The target is the bacterial cell division protein DedD: MSKRPTWDAYFLGLMHEVSKRATCDRGRSGCIVVQGKQIVCSGYVGSPPGLPHCDEVGHLMKKITDGAGNASDHCLRTIHAEQNAIAQAARHGISLEGATLYCRMEPCRRCAMLIMASGVKRVVCEKRYHSGQETREMFSAGGITLEVIEDVVLGYE

The starting binder is a nanobody, numbered sequentially along its chain: AVQLQASGGGFVQPGGSLRLSCAASGFLDDINYIGWFRQAPGKEREFVSAILPGVDIPYYADSVKGRFTISRDNSKNTVYLQMNSLRAEDTATYYCAAAEGLSVSPDKFDYWGQGTQVTVSS

The two are predicted to dock like this:
């Protein structure tokens, strides 16, 4: 096999390393944002600075209903990896226009809205979110490419 | 061109183990995945497992998680599938495949090897 990974494989590997810093065991997720071949920001699941993490004090669970009427349990203590990455870019005055975002799970509705507003144009994620139809529709309308690695049933949707 | 040679299939009793090997050759620089699919008679090919060469990130179908392990030999162009706790429903022809794209959907894999038969029966 090639000694060098492809660029996408390389950034997925780095996103996995960032994910190791996550402070919530319900899904230790990381995010890498790339322009050209440069990482411009990153983020991982965790509480905002100055607040306790899930690993320290447990989850703050709430049932949330999606746009299709499906309910699921969500931890409200933490900021999602995508949200943290975009917040870091804002804090440091970094433009995300035209960037590619790598993450573990298909972004939820709120993360998808932030991704669109930030100027990101391509999203690569590992797993499909079972209620991710809203994200797919929003990204399609906004001209954002979404690639899902574990999407073995993509042709049925 | 990429060429893939699958081996290691056979007959095994339920609960048994097998190890499949996939030897890859040719121009591999643009390959994102090497992995395994399976096809039982009268069914569509289904994803089993894949690995990103170079970074060795594994992916598994839900039906095999915890029972199957994909790995890569860094000194060889070979990917392995260790299949433990085999069940009758794992009986299929197993295909090694490679993809330049990021999806693990069977229609997104560009190169296919010959199959190797796995039969799980008492």
């Amino acid at each position: 096999m090639s000694k060098r990974p492809t660029w996408d494989a390389y950034f997925l590997g780095l996103m996995h390393e960032v994910s190791k810093r996550a402070t919530c065991d319900r899904g230790r997720s990381g995010c890498i944002v790339v322009q050209g071949k440069q990482i411009v920001c990153s983020g991982y699941v965790g509480s905002p600075p100055g607040l306790p993490h899930c690993d320290e004090v447990g989850h703050l669970m709430k049932k949330i209903t999606d746009g299709a009427g499906n309910a699921s349990d969500h931890c409200l203590r933490t900021i999602h990896a995508e949200q943290n990455a975009i917040a870091q870019a804002a804090r440091h005055g970094i433009s995300l226009e035209g960037a590619t975002l790598y993450c573990r799970m298909e972004p939820c509705r709120r993360c998808a809205m932030l991704i669109m507003a930030s100027g990101v144009k391509r999203v690569v994620c590992e797993k499909r979110y079972h209620s991710g139809q809203e994200t797919r529709e929003m990204f399609s309308a906004g001209g954002i490419t979404l690639e899902v690695i574990e999407d073995v049933v993509l042709g049925y949707e | 061109a990429v060429q893939l040679q699958a081996s290691g299939g056979g007959f095994v009793q339920p609960g048994g183990s097998l190890r499949l090997s996939c030897a890859a050759s040719g121009f591999l620089d643009d390959i994102n995945y090497i992995g395994w699919f399976r096809q039982a008679p009268g069914k569509e090919r289904e994803f089993v497992s894949a690995i990103l060469p170079g970074v060795d990130i594994p992916y598994y179908a839900d039906s095999v998680k915890g029972r199957f392990t994909i790995s890569r030999d860094n000194s060889k162009n070979t990917v392995y599938l260790q299949m433990n706790s085999l069940r009758a429903e794992d009986t299929a022809t197993y295909y090694c495949a490679a993809a330049e794209g990021l999806s693990v959907s069977p229609d997104k894999f560009d190169y296919w090897g010959q199959g190797t038969q796995v039969t799980v029966s008492s």

Every structure and outcome here is a computed prediction, and none has been tested by experiment.

Let's begin with p.Ser103Phe/p.Ser105Ile, in the binder's CDR3. Ser103 only brushes the target's Val148, Ile149 and Asp151, while Ser105 hydrogen-bonds to the backbone of that aspartate. What follows for predicted binding is a severe impairment. The variant cannot be placed reliably on the target. Two bulky hydrophobic groups may be hard to fit here, but we can't tell which mutation is responsible. The starting design remains the parent, meaning the best design so far, on which the next variant is built.

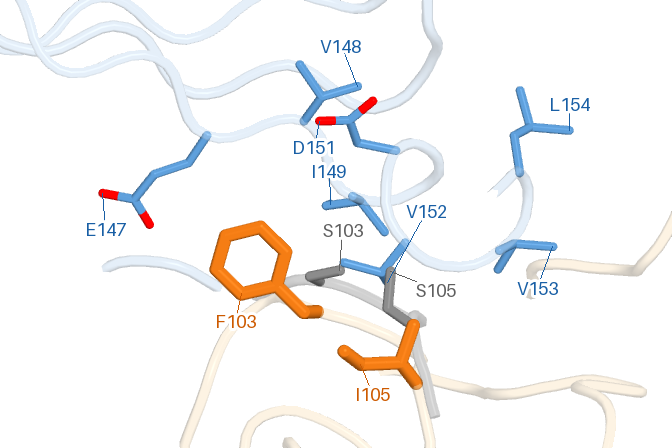
Here is p.Ser103Phe/p.Ser105Ile near target Val148, Ile149 and Asp151, with old side chains gray, new ones orange and target residues blue. Here and below, any dashes link polar atoms that lie close in one sampled model; only those that persist from model to model count as bonds in the text.

Next is p.Val104Leu. This CDR3 valine makes a backbone-to-backbone hydrogen bond with target Ile149 and rests against both Ile149 and Glu150. From what the model says, the mutation likely enhances binding. Leucine keeps the bond and the packing with Ile149, though the Glu150 contact goes and binder Tyr33 no longer lies against Ile149. The longer side chain may fit better, but the contacts don't explain the gain. This variant becomes the parent.

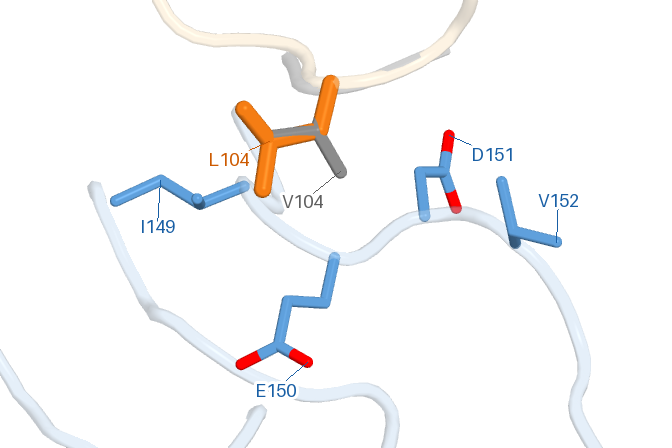
The p.Val104Leu mutation is shown beside target Ile149 and Glu150.

In CDR1, p.Asp29Leu replaces an aspartate that grazes target Ser2 and Thr6. Our note on this one is that it makes predicted binding worse. Leucine only skims Thr6, and binder framework residue Val79 picks up target Met1. Probably a well-solvated charge has been traded for a greasy group with little to bury against. We keep Asp29.

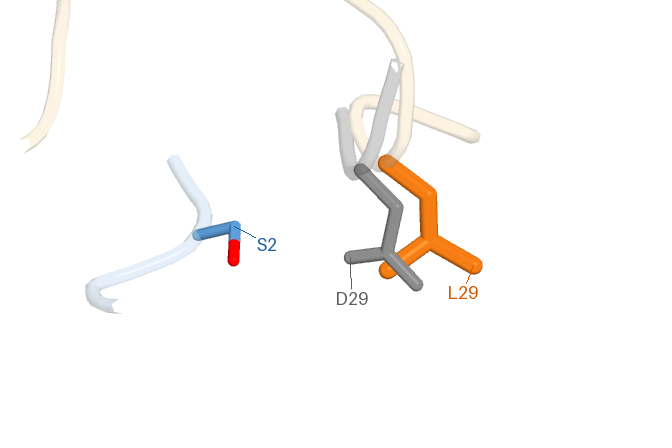
This view shows p.Asp29Leu with target Ser2.

Now take p.Leu102Ser, in CDR3, where leucine lies against Asp8 on a target helix and Val124 on a target strand. After this mutation, the binder likely binds far more loosely. No dependable complex emerges. I suspect serine is too small and polar to fill the space between helix and strand, and the parent stands.

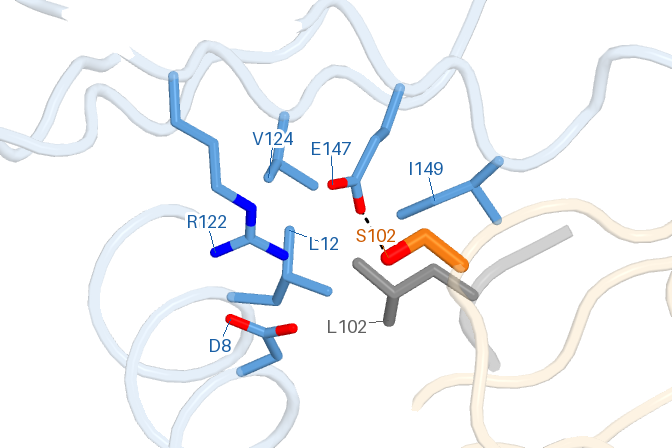
We see p.Leu102Ser among target Asp8, Leu12 and Val124.

With p.Ser105Tyr we change a CDR3 serine that, in this parent, hardly reaches target Val152. If I had to sum up the prediction in a word, it'd be worse. Tyrosine does settle against Val152, so the contacts offer no clear reason. An added contact need not improve a design, and this one is not carried forward.

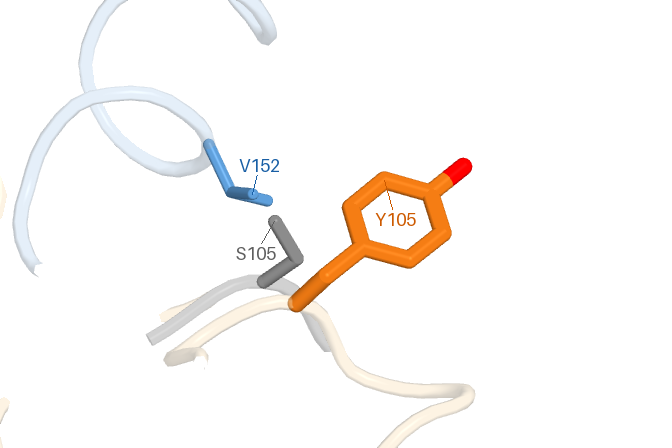
Here p.Ser105Tyr appears next to target Val152.

Over in CDR2, p.Tyr59Lys removes a tyrosine that hydrogen-bonds to target Glu126 and lies across Glu126, Ile149 and Glu150. The computed consequence is a large loss of binding. The model finds no trustworthy arrangement for the pair. Lysine looks attractive beside two glutamates, but it presumably cannot replace the broad packing surface of the ring. Tyr59 stays.

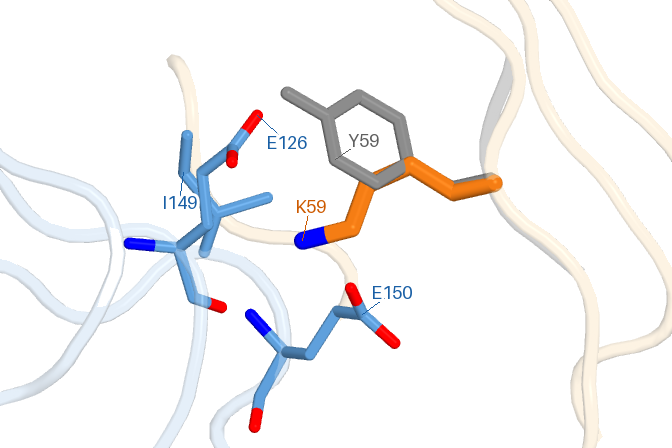
The p.Tyr59Lys variant is laid onto the parent's pose, beside target Glu126, Ile149 and Glu150.

Consider p.Leu102Phe, which puts a ring where the binder's leucine meets target Asp8 and Val124. According to the model, this likely diminishes binding greatly. The binder's position becomes uncertain, and we set the variant aside. Since phenylalanine is hydrophobic too, the site seems to care about shape as well as greasiness.

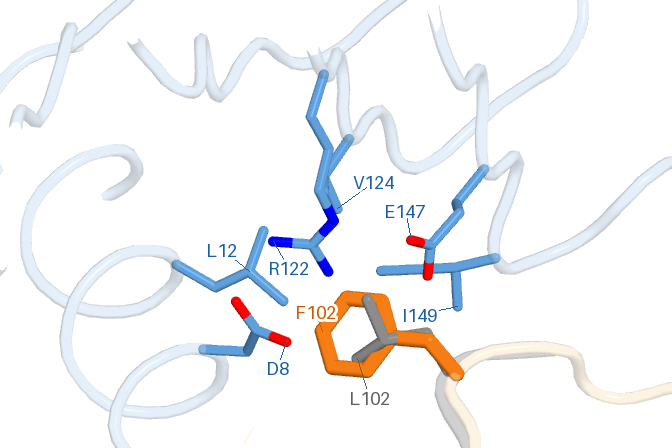
This is p.Leu102Phe, with target Asp8, Val124 and their neighbours.

The mutation p.Leu52Tyr alters a CDR2 leucine that sits on the target's helical residues Ala9 and Leu12. I'd annotate it as making predicted binding much worse. There is no reliable structure to inspect, but a long, rigid tyrosine may well crowd a helix face that leucine fits closely. The parent keeps Leu52.

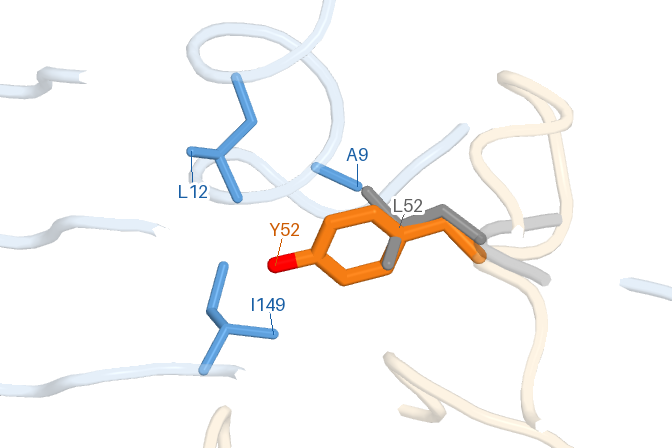
Target Ala9, Leu12 and Ile149 are drawn around p.Leu52Tyr.

Back in CDR1, p.Leu28Gln replaces a leucine that leans on target Met1. With this mutation, the binder is predicted to bind about as before. Glutamine just grazes target Ser2. Elsewhere in the binder, Phe27 gains packing with Met1 as Asn77 loses it, and Asp29 hydrogen-bonds to Ser2. The contacts around the target's N-terminus seem able to compensate for one another. The parent is unchanged.

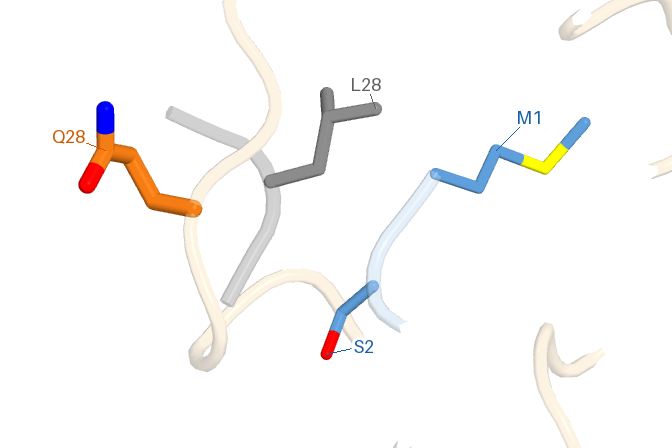
We see p.Leu28Gln alongside target Met1 and Ser2.

Then comes p.Leu102Tyr, again at the CDR3 leucine that touches target Asp8 and Val124. In two words, the prediction is much worse. No convincing pose is found, so leucine stays. With serine and both aromatics faring badly, I infer that this spot prefers a medium-sized, branched aliphatic side chain.

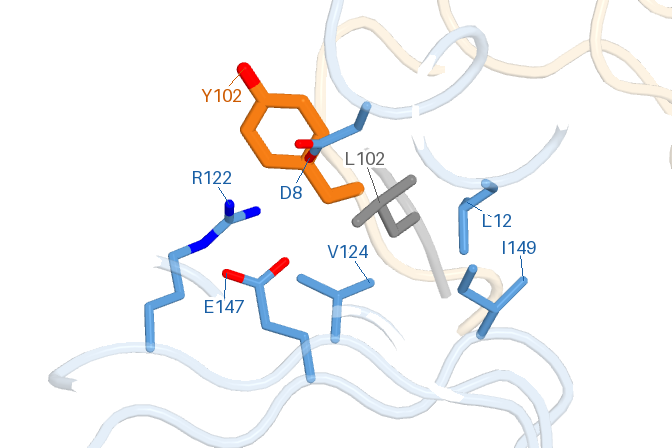
Here is p.Leu102Tyr amid target Asp8, Arg122 and Val124.

In p.Ser103Arg/p.Ser105Arg, we change two CDR3 serines with only glancing contacts, the first to target Val148 and Ile149, the second to Val152. What follows for modelled binding is enhancement. Arg103 hydrogen-bonds to the backbone of target Leu146, and Arg105 lies against target Asp151. Long, positive side chains plausibly suit this acidic stretch better than the hydrophobic pair we saw earlier, although neither arginine can take the credit alone. This is our new parent.

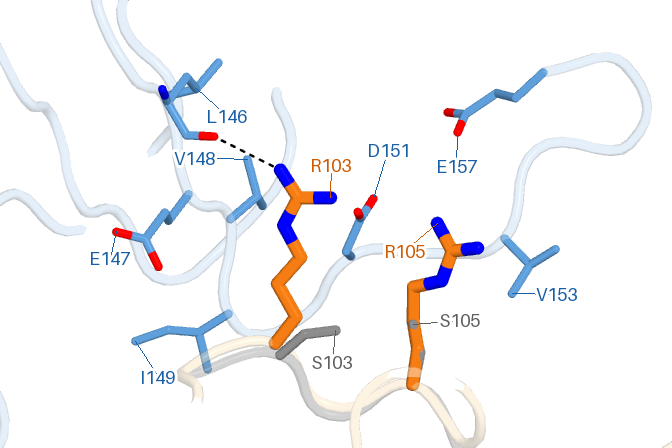
The p.Ser103Arg/p.Ser105Arg pair is shown with target Leu146, Asp151 and Glu157.

On that background we have p.Tyr59Lys/p.Arg103Lys. Binder Tyr59 holds target Glu126, Ile149 and Glu150, and Arg103 has its bond to the Leu146 backbone. The model suggests that the pair sharply diminishes binding. Lys59 forms salt bridges with both glutamates but loses Ile149, which binder Tyr33 now touches. Lys103 loses the backbone bond and merely skirts target residues Glu147 to Ile149. Given how p.Tyr59Lys fares alone, the likely lesson is that salt bridges don't make up for the ring. Neither mutation is kept.

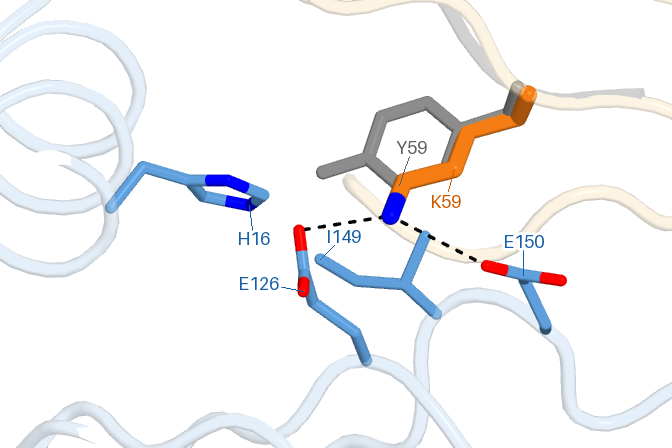
This view shows p.Tyr59Lys with target His16, Glu126, Ile149 and Glu150.

Nearby in CDR2, p.Ile57Thr replaces an isoleucine resting on Leu12 and His16 of the target helix. The note here reads that predicted binding is far worse. Threonine retains only a faint touch on His16. Binder Leu28 gains a contact with target Lys3, and binder Asn74 with target Ser2, but these apparently cannot repay the lost hydrophobic cover on the helix. We keep Ile57.

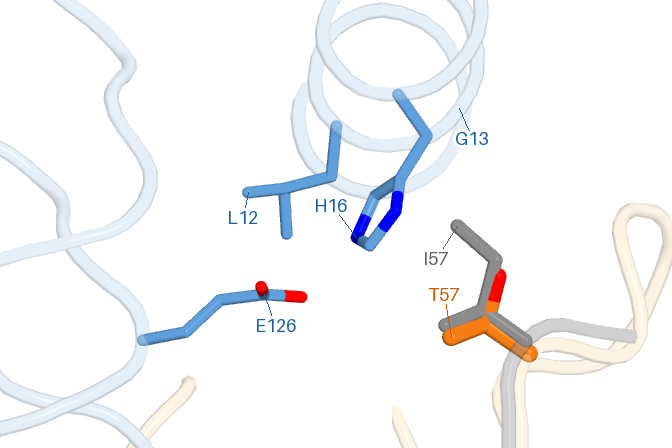
Target Leu12, Gly13 and His16 appear beside p.Ile57Thr.

Now look at p.Asp30Ser/p.Asn32Arg, in CDR1. Asp30 scarcely meets target Thr6, whereas Asn32 both hydrogen-bonds to it and nestles against it. After these mutations, the binder is expected to bind much more loosely. The model cannot settle on a complex. Swapping a compact hydrogen-bonding partner for a long arginine is a plausible cause, but the two mutations aren't separated, and both are dropped.

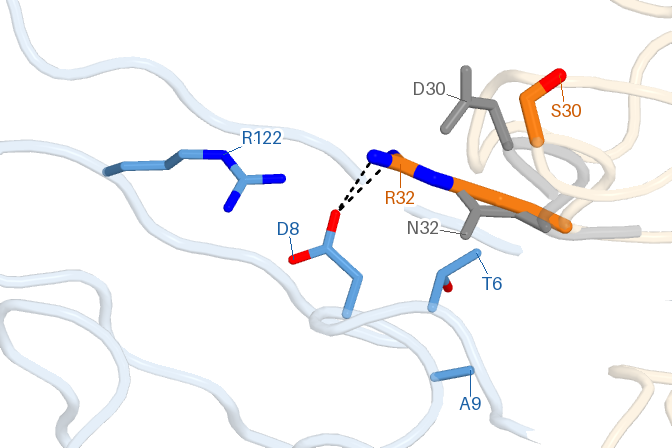
Here is p.Asp30Ser/p.Asn32Arg near target Thr6, Asp8 and Ala9.

What about p.Arg103Lys by itself, at the binder arginine that bonds to the backbone of target Leu146? My one word for the prediction would be neutral. Lysine gives up that bond and only brushes target Glu147, Val148 and Ile149. Meanwhile, the backbones of binder Leu28 and Ile31 bond to target Lys3, and binder Asn77 lets go of Met1. So the Leu146 bond looks dispensable, which points to position 59 as the trouble in the double lysine variant. The parent retains Arg103.

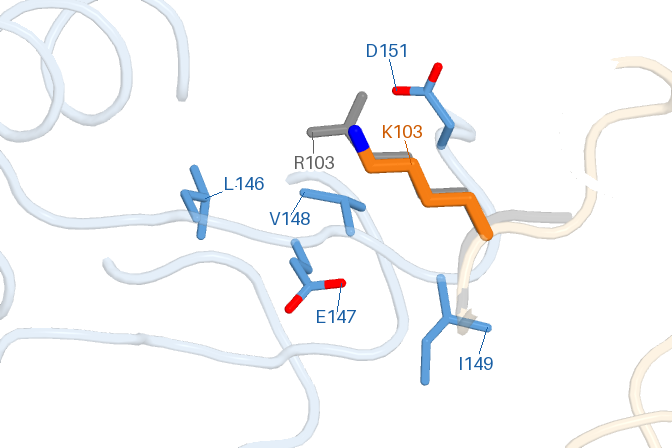
We see p.Arg103Lys alongside target Leu146, Glu147 and Val148.

The variant p.Tyr59Asp/p.Arg103Leu revisits the binder's tyrosine on target Glu126, Ile149 and Glu150, and its arginine on Leu146. The predicted result for binding is a heavy impairment. No credible pose remains. Aspartate removes the ring and would put a negative charge beside two glutamates, which could be reason enough, though the leucine may contribute. Again the parent stands.

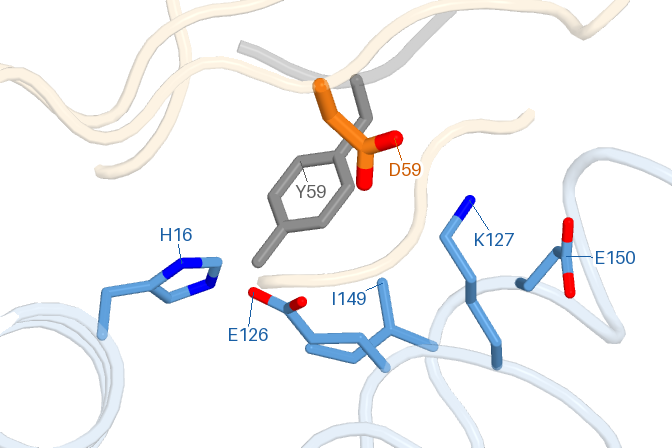
The p.Tyr59Asp mutation is drawn with target Glu126, Lys127, Ile149 and Glu150.

With p.Pro53Leu we replace a CDR2 proline that sits against target Met1. Going by the model, this likely enhances binding. Leucine rests on target Lys3 instead, and the backbones of binder Leu28, Asp29 and Ile31 all hydrogen-bond to that lysine. Binder Asn77 releases Met1, and Ile57 loses its packing with target Leu12. Leucine may help seat the target's N-terminus against CDR1, though similar Lys3 bonds appear with p.Arg103Lys without a gain. This variant becomes the parent.

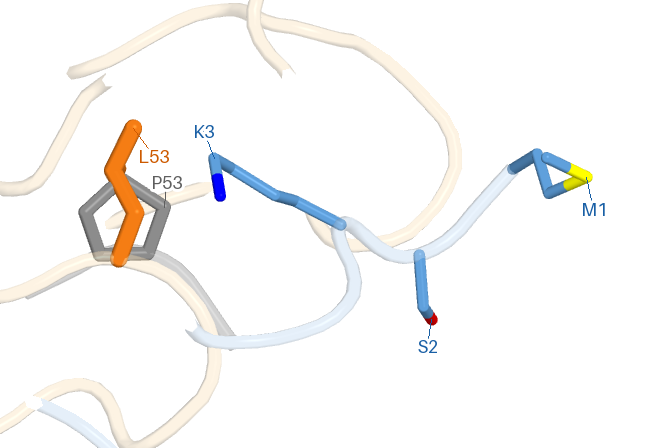
This is p.Pro53Leu beside target Met1, Ser2 and Lys3.

In CDR1, p.Ile31Phe changes one of the residues whose backbone bonds to target Lys3. I'd annotate it as making no real difference to predicted binding. Phenylalanine loses that bond and lightly touches target Thr6. The binder's Arg103 and Arg105 also lose salt bridges they make to target Glu157 in this parent, and Arg105 loses a bond to the backbone of target Tyr156. The contacts don't explain why this costs so little, and we keep Ile31.

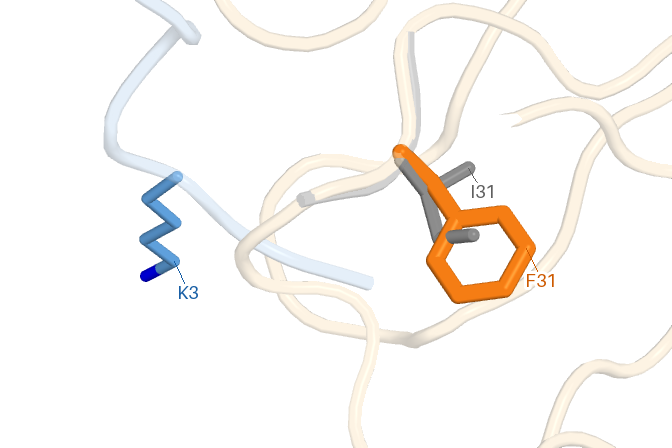
Here p.Ile31Phe is shown with target Lys3.

The best design overall therefore carries p.Pro53Leu/p.Ser103Arg/p.Val104Leu/p.Ser105Arg, and it is predicted to bind far better than the start. Its sequence is: AVQLQASGGGFVQPGGSLRLSCAASGFLDDINYIGWFRQAPGKEREFVSAILLGVDIPYYADSVKGRFTISRDNSKNTVYLQMNSLRAEDTATYYCAAAEGLRLRPDKFDYWGQGTQVTVSS

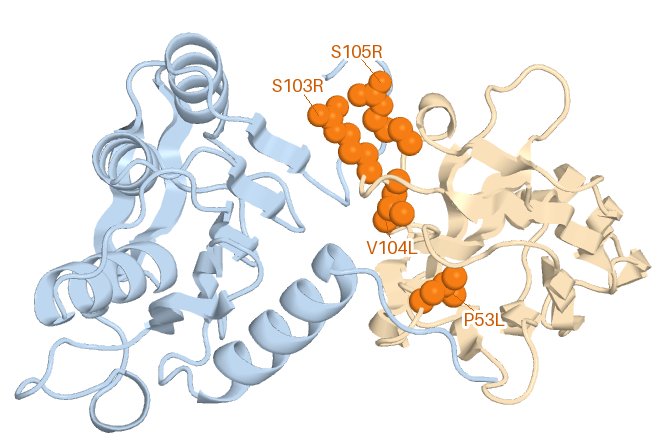
The whole final complex has the target in pale blue and the binder in pale orange, with orange spheres for side chains that differ from the start.

So what does DedD want from a binder? The predictions favor closely fitting aliphatic side chains on its helix and the adjacent strand: binder Leu52 on Ala9 and Leu12, Ile57 on His16, and Leu102 on Asp8 and Val124. They favor tyrosine at binder position 59, combining ring packing with a hydrogen bond to target Glu126, and leucine at 104, paired backbone to backbone with target Ile149.

Around that core, they favor long, positive side chains at binder positions 103 and 105, facing the target's acidic C-terminal stretch, with lysine about as good as arginine at 103. At the target's N-terminus, they favor binder Leu53 and the CDR1 backbone around Lys3, and probably Asn32 on Thr6, while binder positions 28 and 31 each tolerate the substitution tried.

They argue against aromatic rings in place of binder Leu52 or Leu102, small polar residues at 57 or 102, and leucine at 29 or tyrosine at 105. They also argue against trading Tyr59 for a charge, even one that complements the target.